# Mutating a minibinder against a DUF4160 domain-containing protein

The target was a bacterial DUF4160 domain-containing protein.

Target sequence: MPTLFRAGPYRFFCYAGDRDEPPHVHVERDDNEIKFWLKPIRLQKNKGFNTIEINRIQKLVEENQRQLLEAWNDFFDIGDT

Starting binder sequence: SKRMRRLLKKAYKKAKKKLKKVKGKLSNEEVANILFNYFQEEGGEGDELYDLLQLMKQFIKEKGAEAEKLSPEKMLDMMAKFIEEQL

A model of the two together, with the target as the first chain:
Amino acid sequence: MPTLFRAGPYRFFCYAGDRDEPPHVHVERDDNEIKFWLKPIRLQKNKGFNTIEINRIQKLVEENQRQLLEAWNDFFDIGDT
Amino acid sequence: SKRMRRLLKKAYKKAKKKLKKVKGKLSNEEVANILFNYFQEEGGEGDELYDLLQLMKQFIKEKGAEAEKLSPEKMLDMMAKFIEEQL
């Protein structure tokens, strides 16, 4: 599970099997994991994070959307012309 | 939204039962988190989770100061009513 980005205690990553899904990111801390779509940014799934942390993570995803999309495309070898 | 209303009703019932037993005060965020967790347990996901999260943020912004004067159970009642009115 490649790391796309780290911010504080959060690891942003993707699963290798997710190529055919719309661009998204998983974010983990300890045993907690959350999934956000990136186009547009919307919460998809949450395991264990409380609402305060979800809002914090969503802000981080929003602030780094471009970098996360670039990392997704690069990992799955999706060309941008 | 019909599914979201059904899930919210189930989550509200569970949250209300839990909050009736709470002694003392809880913050808006603590009550919101309790409702959110039950909503997830009832099967809320995707756009339903996002929408609920946004509505709870709006409640806290618009009604939070008023709600903080209430017991946790009454705060939940106000929050759930606000959310349902937006659905």

All structures and effects on binding described here were computed, and experiments would be needed to confirm them.

## N to R at position 33 and D to E at position 47

The starting binder, the first baseline, could not be placed reliably on the target, so neither its N33 in helix 2 nor its D47 in helix 3 had assignable contacts. Lengthening both side chains was predicted to be deleterious. The mutant's placement was also uncertain, leaving no structural explanation.

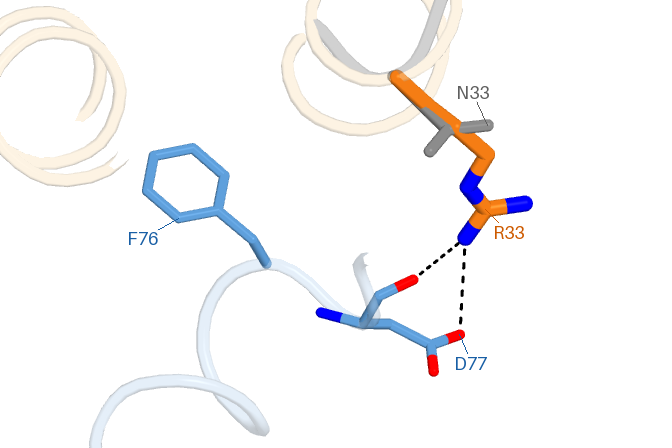
N to R at position 33 near target F76 and D77, with the old binder laid onto the new pose, the old side chain gray, the new one orange and target residues blue. The close-ups each come from a single predicted structure, whose polar contacts are dashed; the description keeps to bonds found in a majority of the models.

## E to V at position 45

Binder E45, in the loop between helices 2 and 3, had no defined partner. Trading its charge for a branched hydrocarbon was predicted to be harmful. No dependable contacts emerged to say why, although valine may have suited the loop poorly.

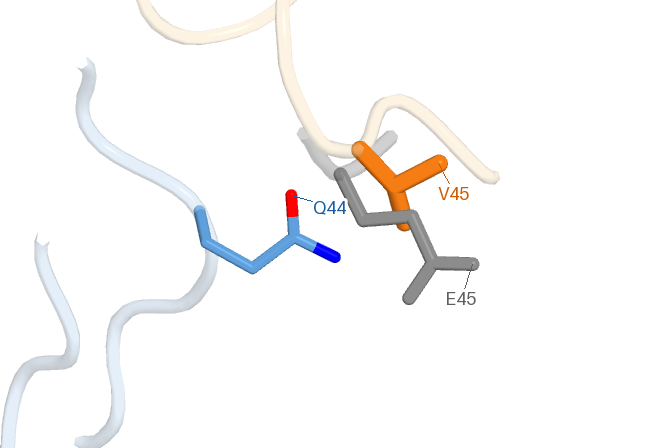
E to V at position 45, beside target Q44.

## Q to K at position 40 and Y to F at position 50

These mutations added a positive charge to binder helix 2 and removed a hydroxyl from helix 3, at sites with no established contacts. Together they were predicted to be deleterious. The complex remained ill defined, and neither mutation could be singled out.

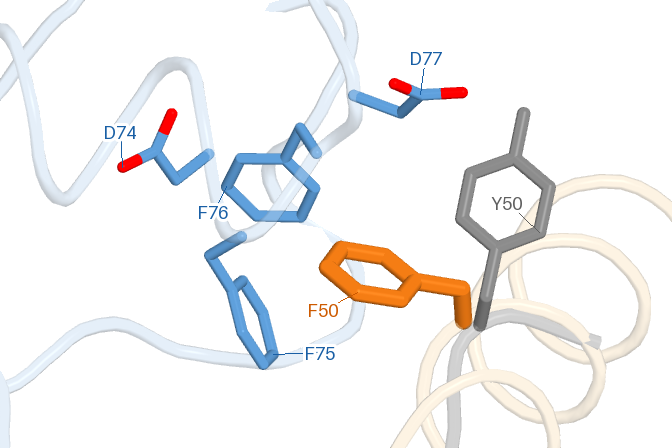
Y to F at position 50 near target D74, F75, F76 and D77, with the old binder laid onto the new pose.

## N to D at position 33

Binder N33, still without a known partner, became an acid of nearly the same shape. The change was predicted to be neutral, and the baseline was retained. A negative charge here was not enough to settle the binder on the target.

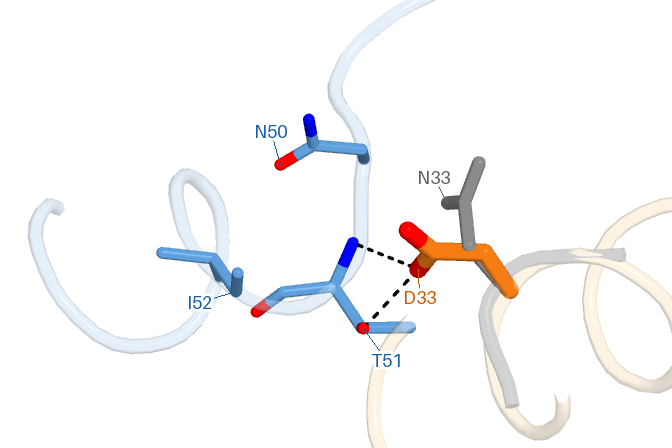
N to D at position 33, with target N50, T51 and I52.

## G to A at position 46 and D to E at position 47

Neither binder G46 in the loop nor the adjacent D47 had trustworthy contacts. Adding a carbon to each was predicted to be harmful, and the docking stayed uncertain. Alanine may have restricted the turn into helix 3, but E47 had also appeared in an earlier unfavorable pair.

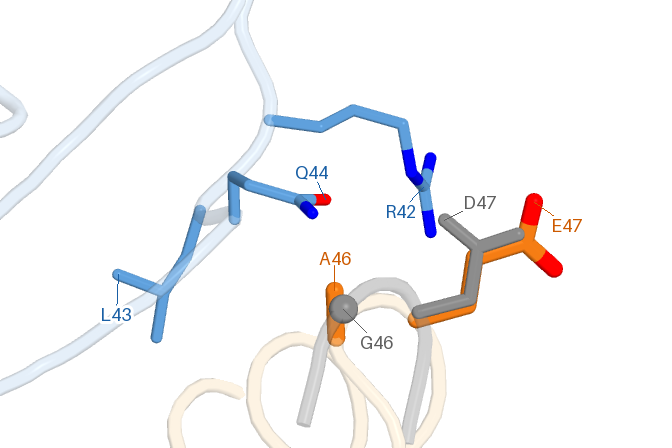
G to A at position 46 and D to E at position 47, with target R42, L43 and Q44.

## N to F at position 33 and Y to E at position 50

With the partners of binder N33 and Y50 unknown, this mutant put an aromatic ring on helix 2 and replaced one on helix 3 with an acid. The combination was predicted to be deleterious. It gave no reliable interface from which to infer a cause.

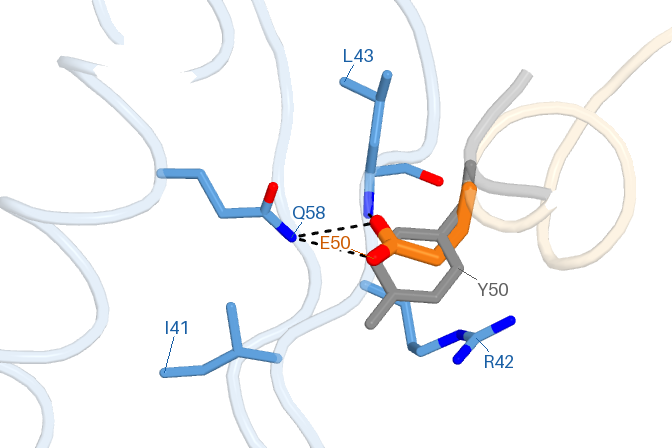
Y to E at position 50, with target I41, R42, L43 and Q58.

## E to V at position 45 and D to E at position 51

The loop valine returned, now with a longer acid in binder helix 3; neither original residue had resolved contacts. This pair was predicted to be harmful, again without a clear binding mode. Since V45 had been unfavorable alone, E51 need not have been responsible.

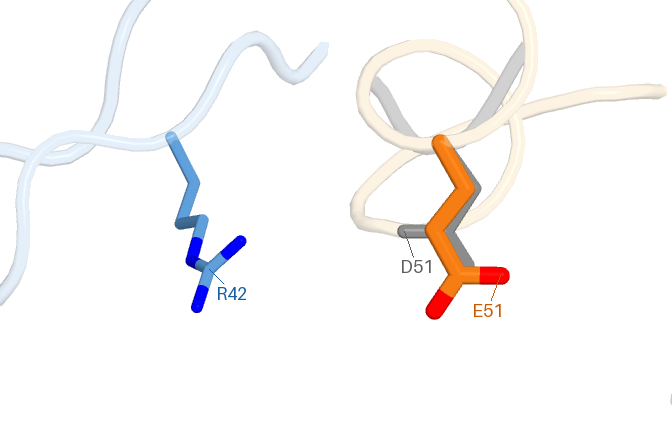
D to E at position 51, beside target R42.

## N to Q at position 33

Binder N33, whose contacts remained undefined, kept its amide but gained a methylene. The mutation was predicted to be neutral and was not carried forward. It did, however, yield a credible pose, with Q33 lying against target N50 and T51 and hydrogen bonding to the backbone and side chain of T51. The start of that target helix appeared to welcome a polar group, though this brought no overall gain.

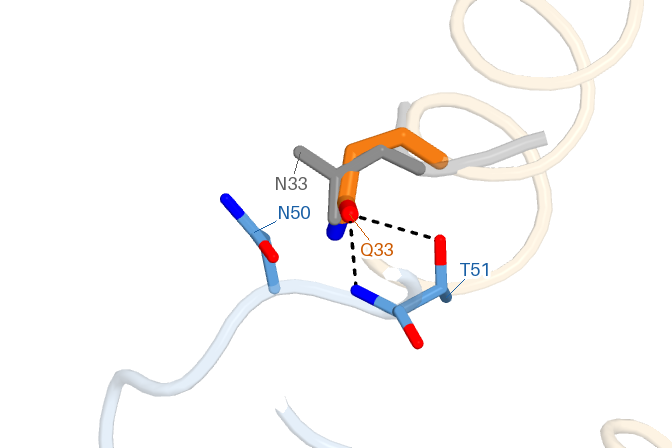
N to Q at position 33, with target N50 and T51.

## N to H at position 33 and L to I at position 53

This mutant introduced an imidazole on binder helix 2 and moved a side-chain branch closer to the backbone of helix 3, where neither old residue had an identified partner. It was predicted to be deleterious and could not be positioned with confidence. Isoleucine's weaker preference for helices may have contributed.

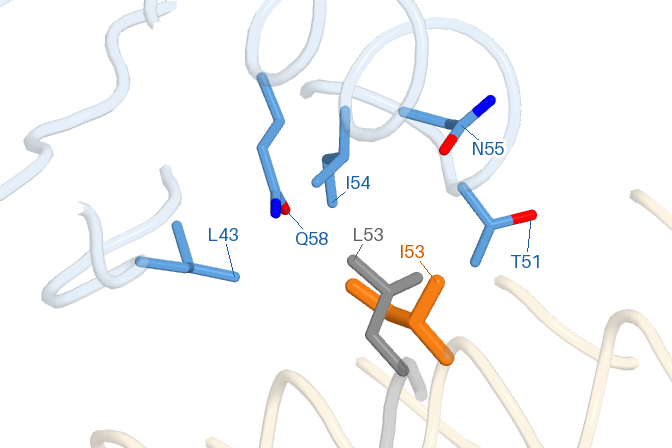
L to I at position 53, with target L43, T51, I54, N55 and Q58.

## D to N at position 51 and L to I at position 53

Here the same isoleucine accompanied the loss of a charge in helix 3, with no baseline contacts known for binder D51 or L53. The mutations were predicted to be harmful. No convincing complex explained this, and although both mutants containing I53 had fared poorly, it was never tested alone.

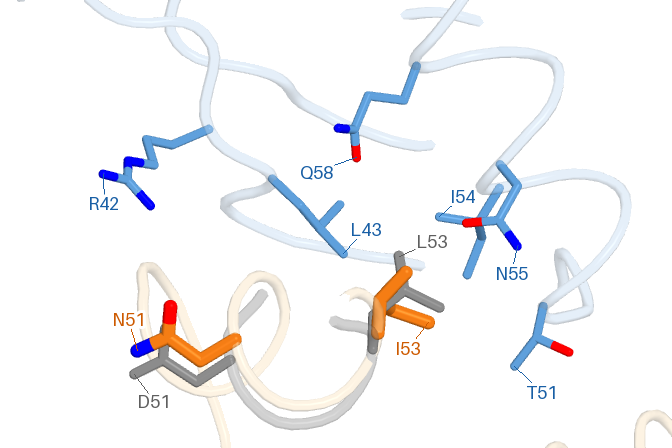
L to I at position 53 and D to N at position 51, with target R42, L43, T51, I54, N55 and Q58.

## F to M at position 36 and Y to M at position 50

The binder's aromatic F36 in helix 2 and Y50 in helix 3, neither with assignable contacts, both became methionine. The pair was predicted to be beneficial and became the baseline.

The binder now took up a defined position. M36 nestled against target N50, T51 and I54, where a loop leads into a helix, while M50 rested on R42 in a target strand. Flexible methionines may have fitted where rigid rings could not, but the contribution of each mutation was not isolated.

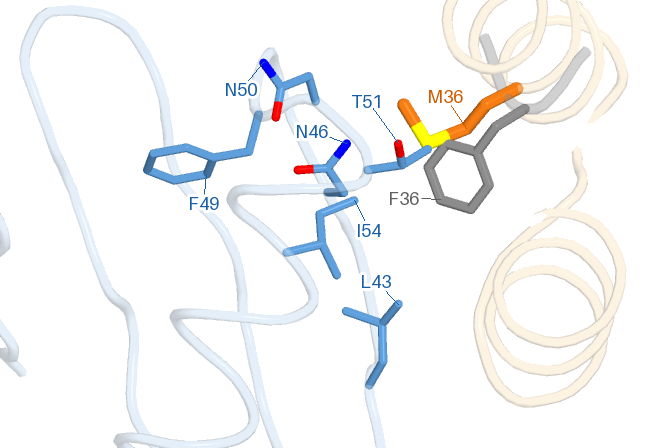
F to M at position 36, with target L43, N46, F49, N50, T51 and I54.

## M to H at position 50

The newly acquired binder M50 touched target R42. Replacing it with histidine was predicted to be strongly beneficial, and H50 joined M36 in the baseline.

H50 lay against target R42 and L43 and hydrogen bonded to the L43 backbone. Nearby, binder D51 gained a salt bridge to target R42, and binder L53 came into contact with target L43. The compact, polar ring probably offered both a packing surface and a nitrogen at a suitable distance from the strand backbone, helping to seat helix 3. As the only mutation, it could take the credit.

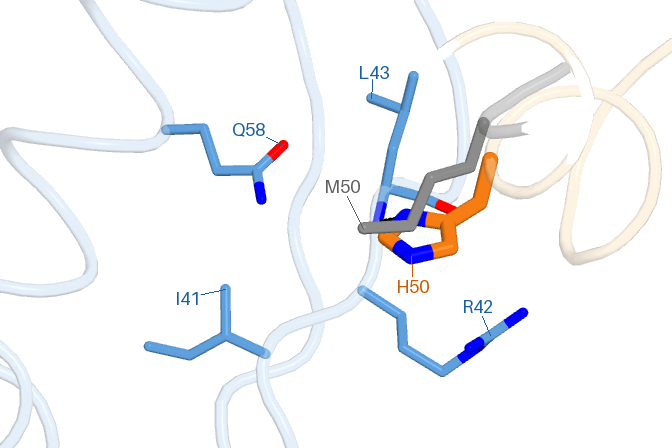
M to H at position 50, with target I41, R42, L43 and Q58.

## H to E at position 50 and L to F at position 53

Binder H50 engaged target R42 and L43, including the L43 backbone, while binder L53 sat against target L43 and I54. Substituting an acid and a bulky ring was predicted to be severely deleterious. The binder no longer had a reliable placement. Loss of the histidine's hydrogen bond was a plausible cause, though F53 might also have crowded the hydrophobic patch.

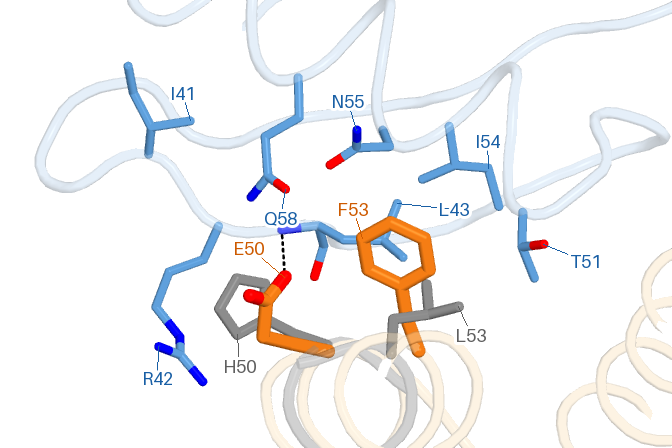
L to F at position 53 and H to E at position 50, with target I41, R42, L43, T51, I54, N55 and Q58.

## D to L at position 47 and M to K at position 56

In the baseline, binder D47 formed a salt bridge with target R42, whereas binder M56 in helix 3 only grazed target T51. The double mutant was predicted to be very harmful, and its orientation became uncertain. Leucine could not pair with the arginine's charge, and lysine may have disturbed the binder's own packing. Either could have accounted for the drop.

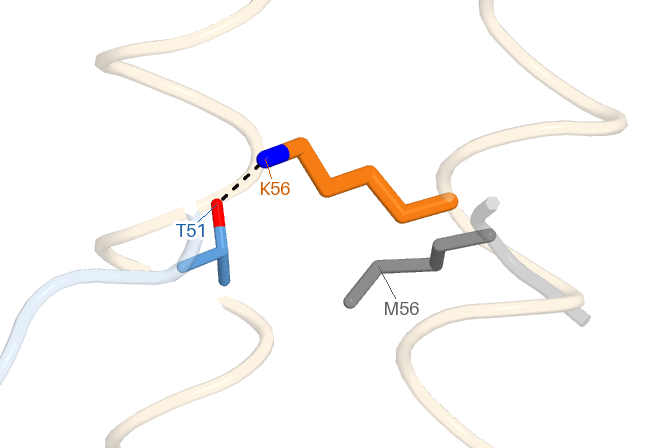
M to K at position 56, beside target T51.

## E to K at position 29 and Q to N at position 40

On binder helix 2, E29 leaned on target I52 and Q40 hydrogen bonded to target N46. Reversing the former's charge and shortening the latter was predicted to be highly deleterious, with no well-defined interface remaining. The shorter amide may have failed to reach N46, or the lysine may have upset the local charge balance.

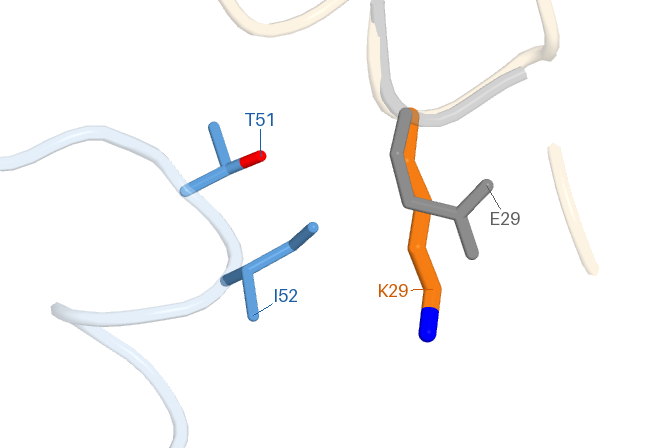
E to K at position 29, with target T51 and I52.

## L to T at position 49 and H to L at position 50

Binder L49 and H50, neighbors in helix 3, both touched target L43, and H50 also contacted target R42 and the L43 backbone. Changing both was predicted to be very harmful. The binding mode became unclear. Leucine's side chain could not replace the histidine's hydrogen bond, and threonine offered less hydrophobic surface, so both mutations may have loosened the modelled hold on the strand.

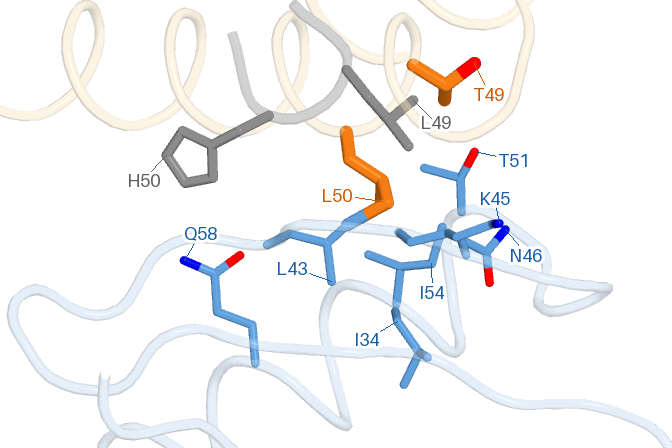
H to L at position 50 and L to T at position 49, with target residues including L43, K45, N46 and I54.

## N to D at position 33 and K to N at position 57

Binder N33 touched target N50 and hydrogen bonded to the backbone of target T51, while binder K57 in helix 3 merely brushed target N55. The mutations were predicted to be helpful, and both entered the baseline.

D33 kept the old contacts and added packing against target T51 and a hydrogen bond to its side chain. N57 hydrogen bonded to target N55. Binder L49 also picked up target K45, and binder L53 exchanged target L43 for T51.

A carboxylate generally suits the start of a helix, where backbone NH groups are exposed. Yet D33 alone had been neutral in the starting binder. It may have helped only once the binder was seated, or N57 may have supplied the gain.

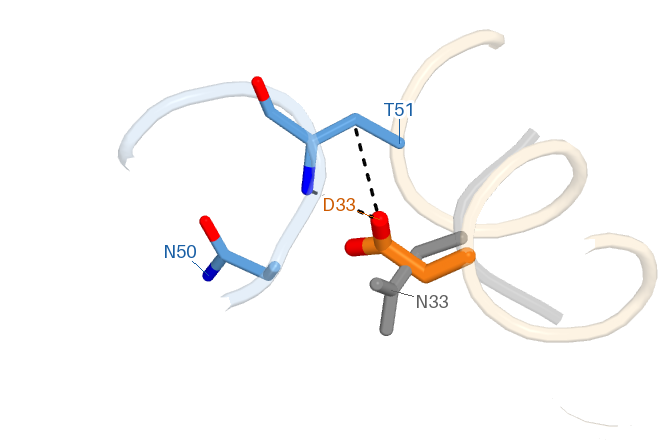
N to D at position 33, with target N50 and T51.

## The final design and what the target wanted

That last mutant was the best overall. It carried N to D at position 33, F to M at position 36, Y to H at position 50 and K to N at position 57. Together these were predicted to be strongly beneficial relative to the start, with a confidently modelled interface.

Final binder sequence: SKRMRRLLKKAYKKAKKKLKKVKGKLSNEEVADILMNYFQEEGGEGDELHDLLQLMNQFIKEKGAEAEKLSPEKMLDMMAKFIEEQL

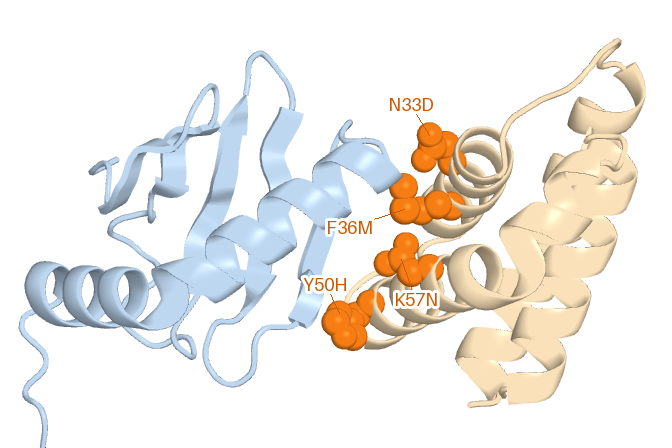
The whole final complex, with the target pale blue, the binder pale orange and side chains that differ from the start as orange spheres.

The predictions favored a binder that engaged both the target strand from R42 to N46 and the helix beginning at T51. Along the strand, the clearest preference was for histidine at binder position 50, combining packing with a hydrogen bond to the target's L43 backbone. Acids complemented the strand's positive charges, with binder D47 and D51 pairing with target R42, and binder E45 with target K45. Binder G46 made a main-chain hydrogen bond with target Q44, and the long amide of binder Q40 reached target N46.

In the middle, the favored design used nonaromatic hydrophobic side chains, M36, L49 and L53, which between them covered target L43, T51 and I54. Along the target helix it used short polar ones, D33 at target T51 and N57 at target N55, while binder E29 rested on target I52.

The predictions argued against valine at binder position 45, and most strongly against mutants that removed H50, replaced D47 and M56, or replaced E29 and Q40. Mutants with glutamate at position 47, or isoleucine or phenylalanine at position 53, were also disfavored. Apart from V45, these warnings came from paired mutations, so they applied more firmly to the combinations than to any single residue.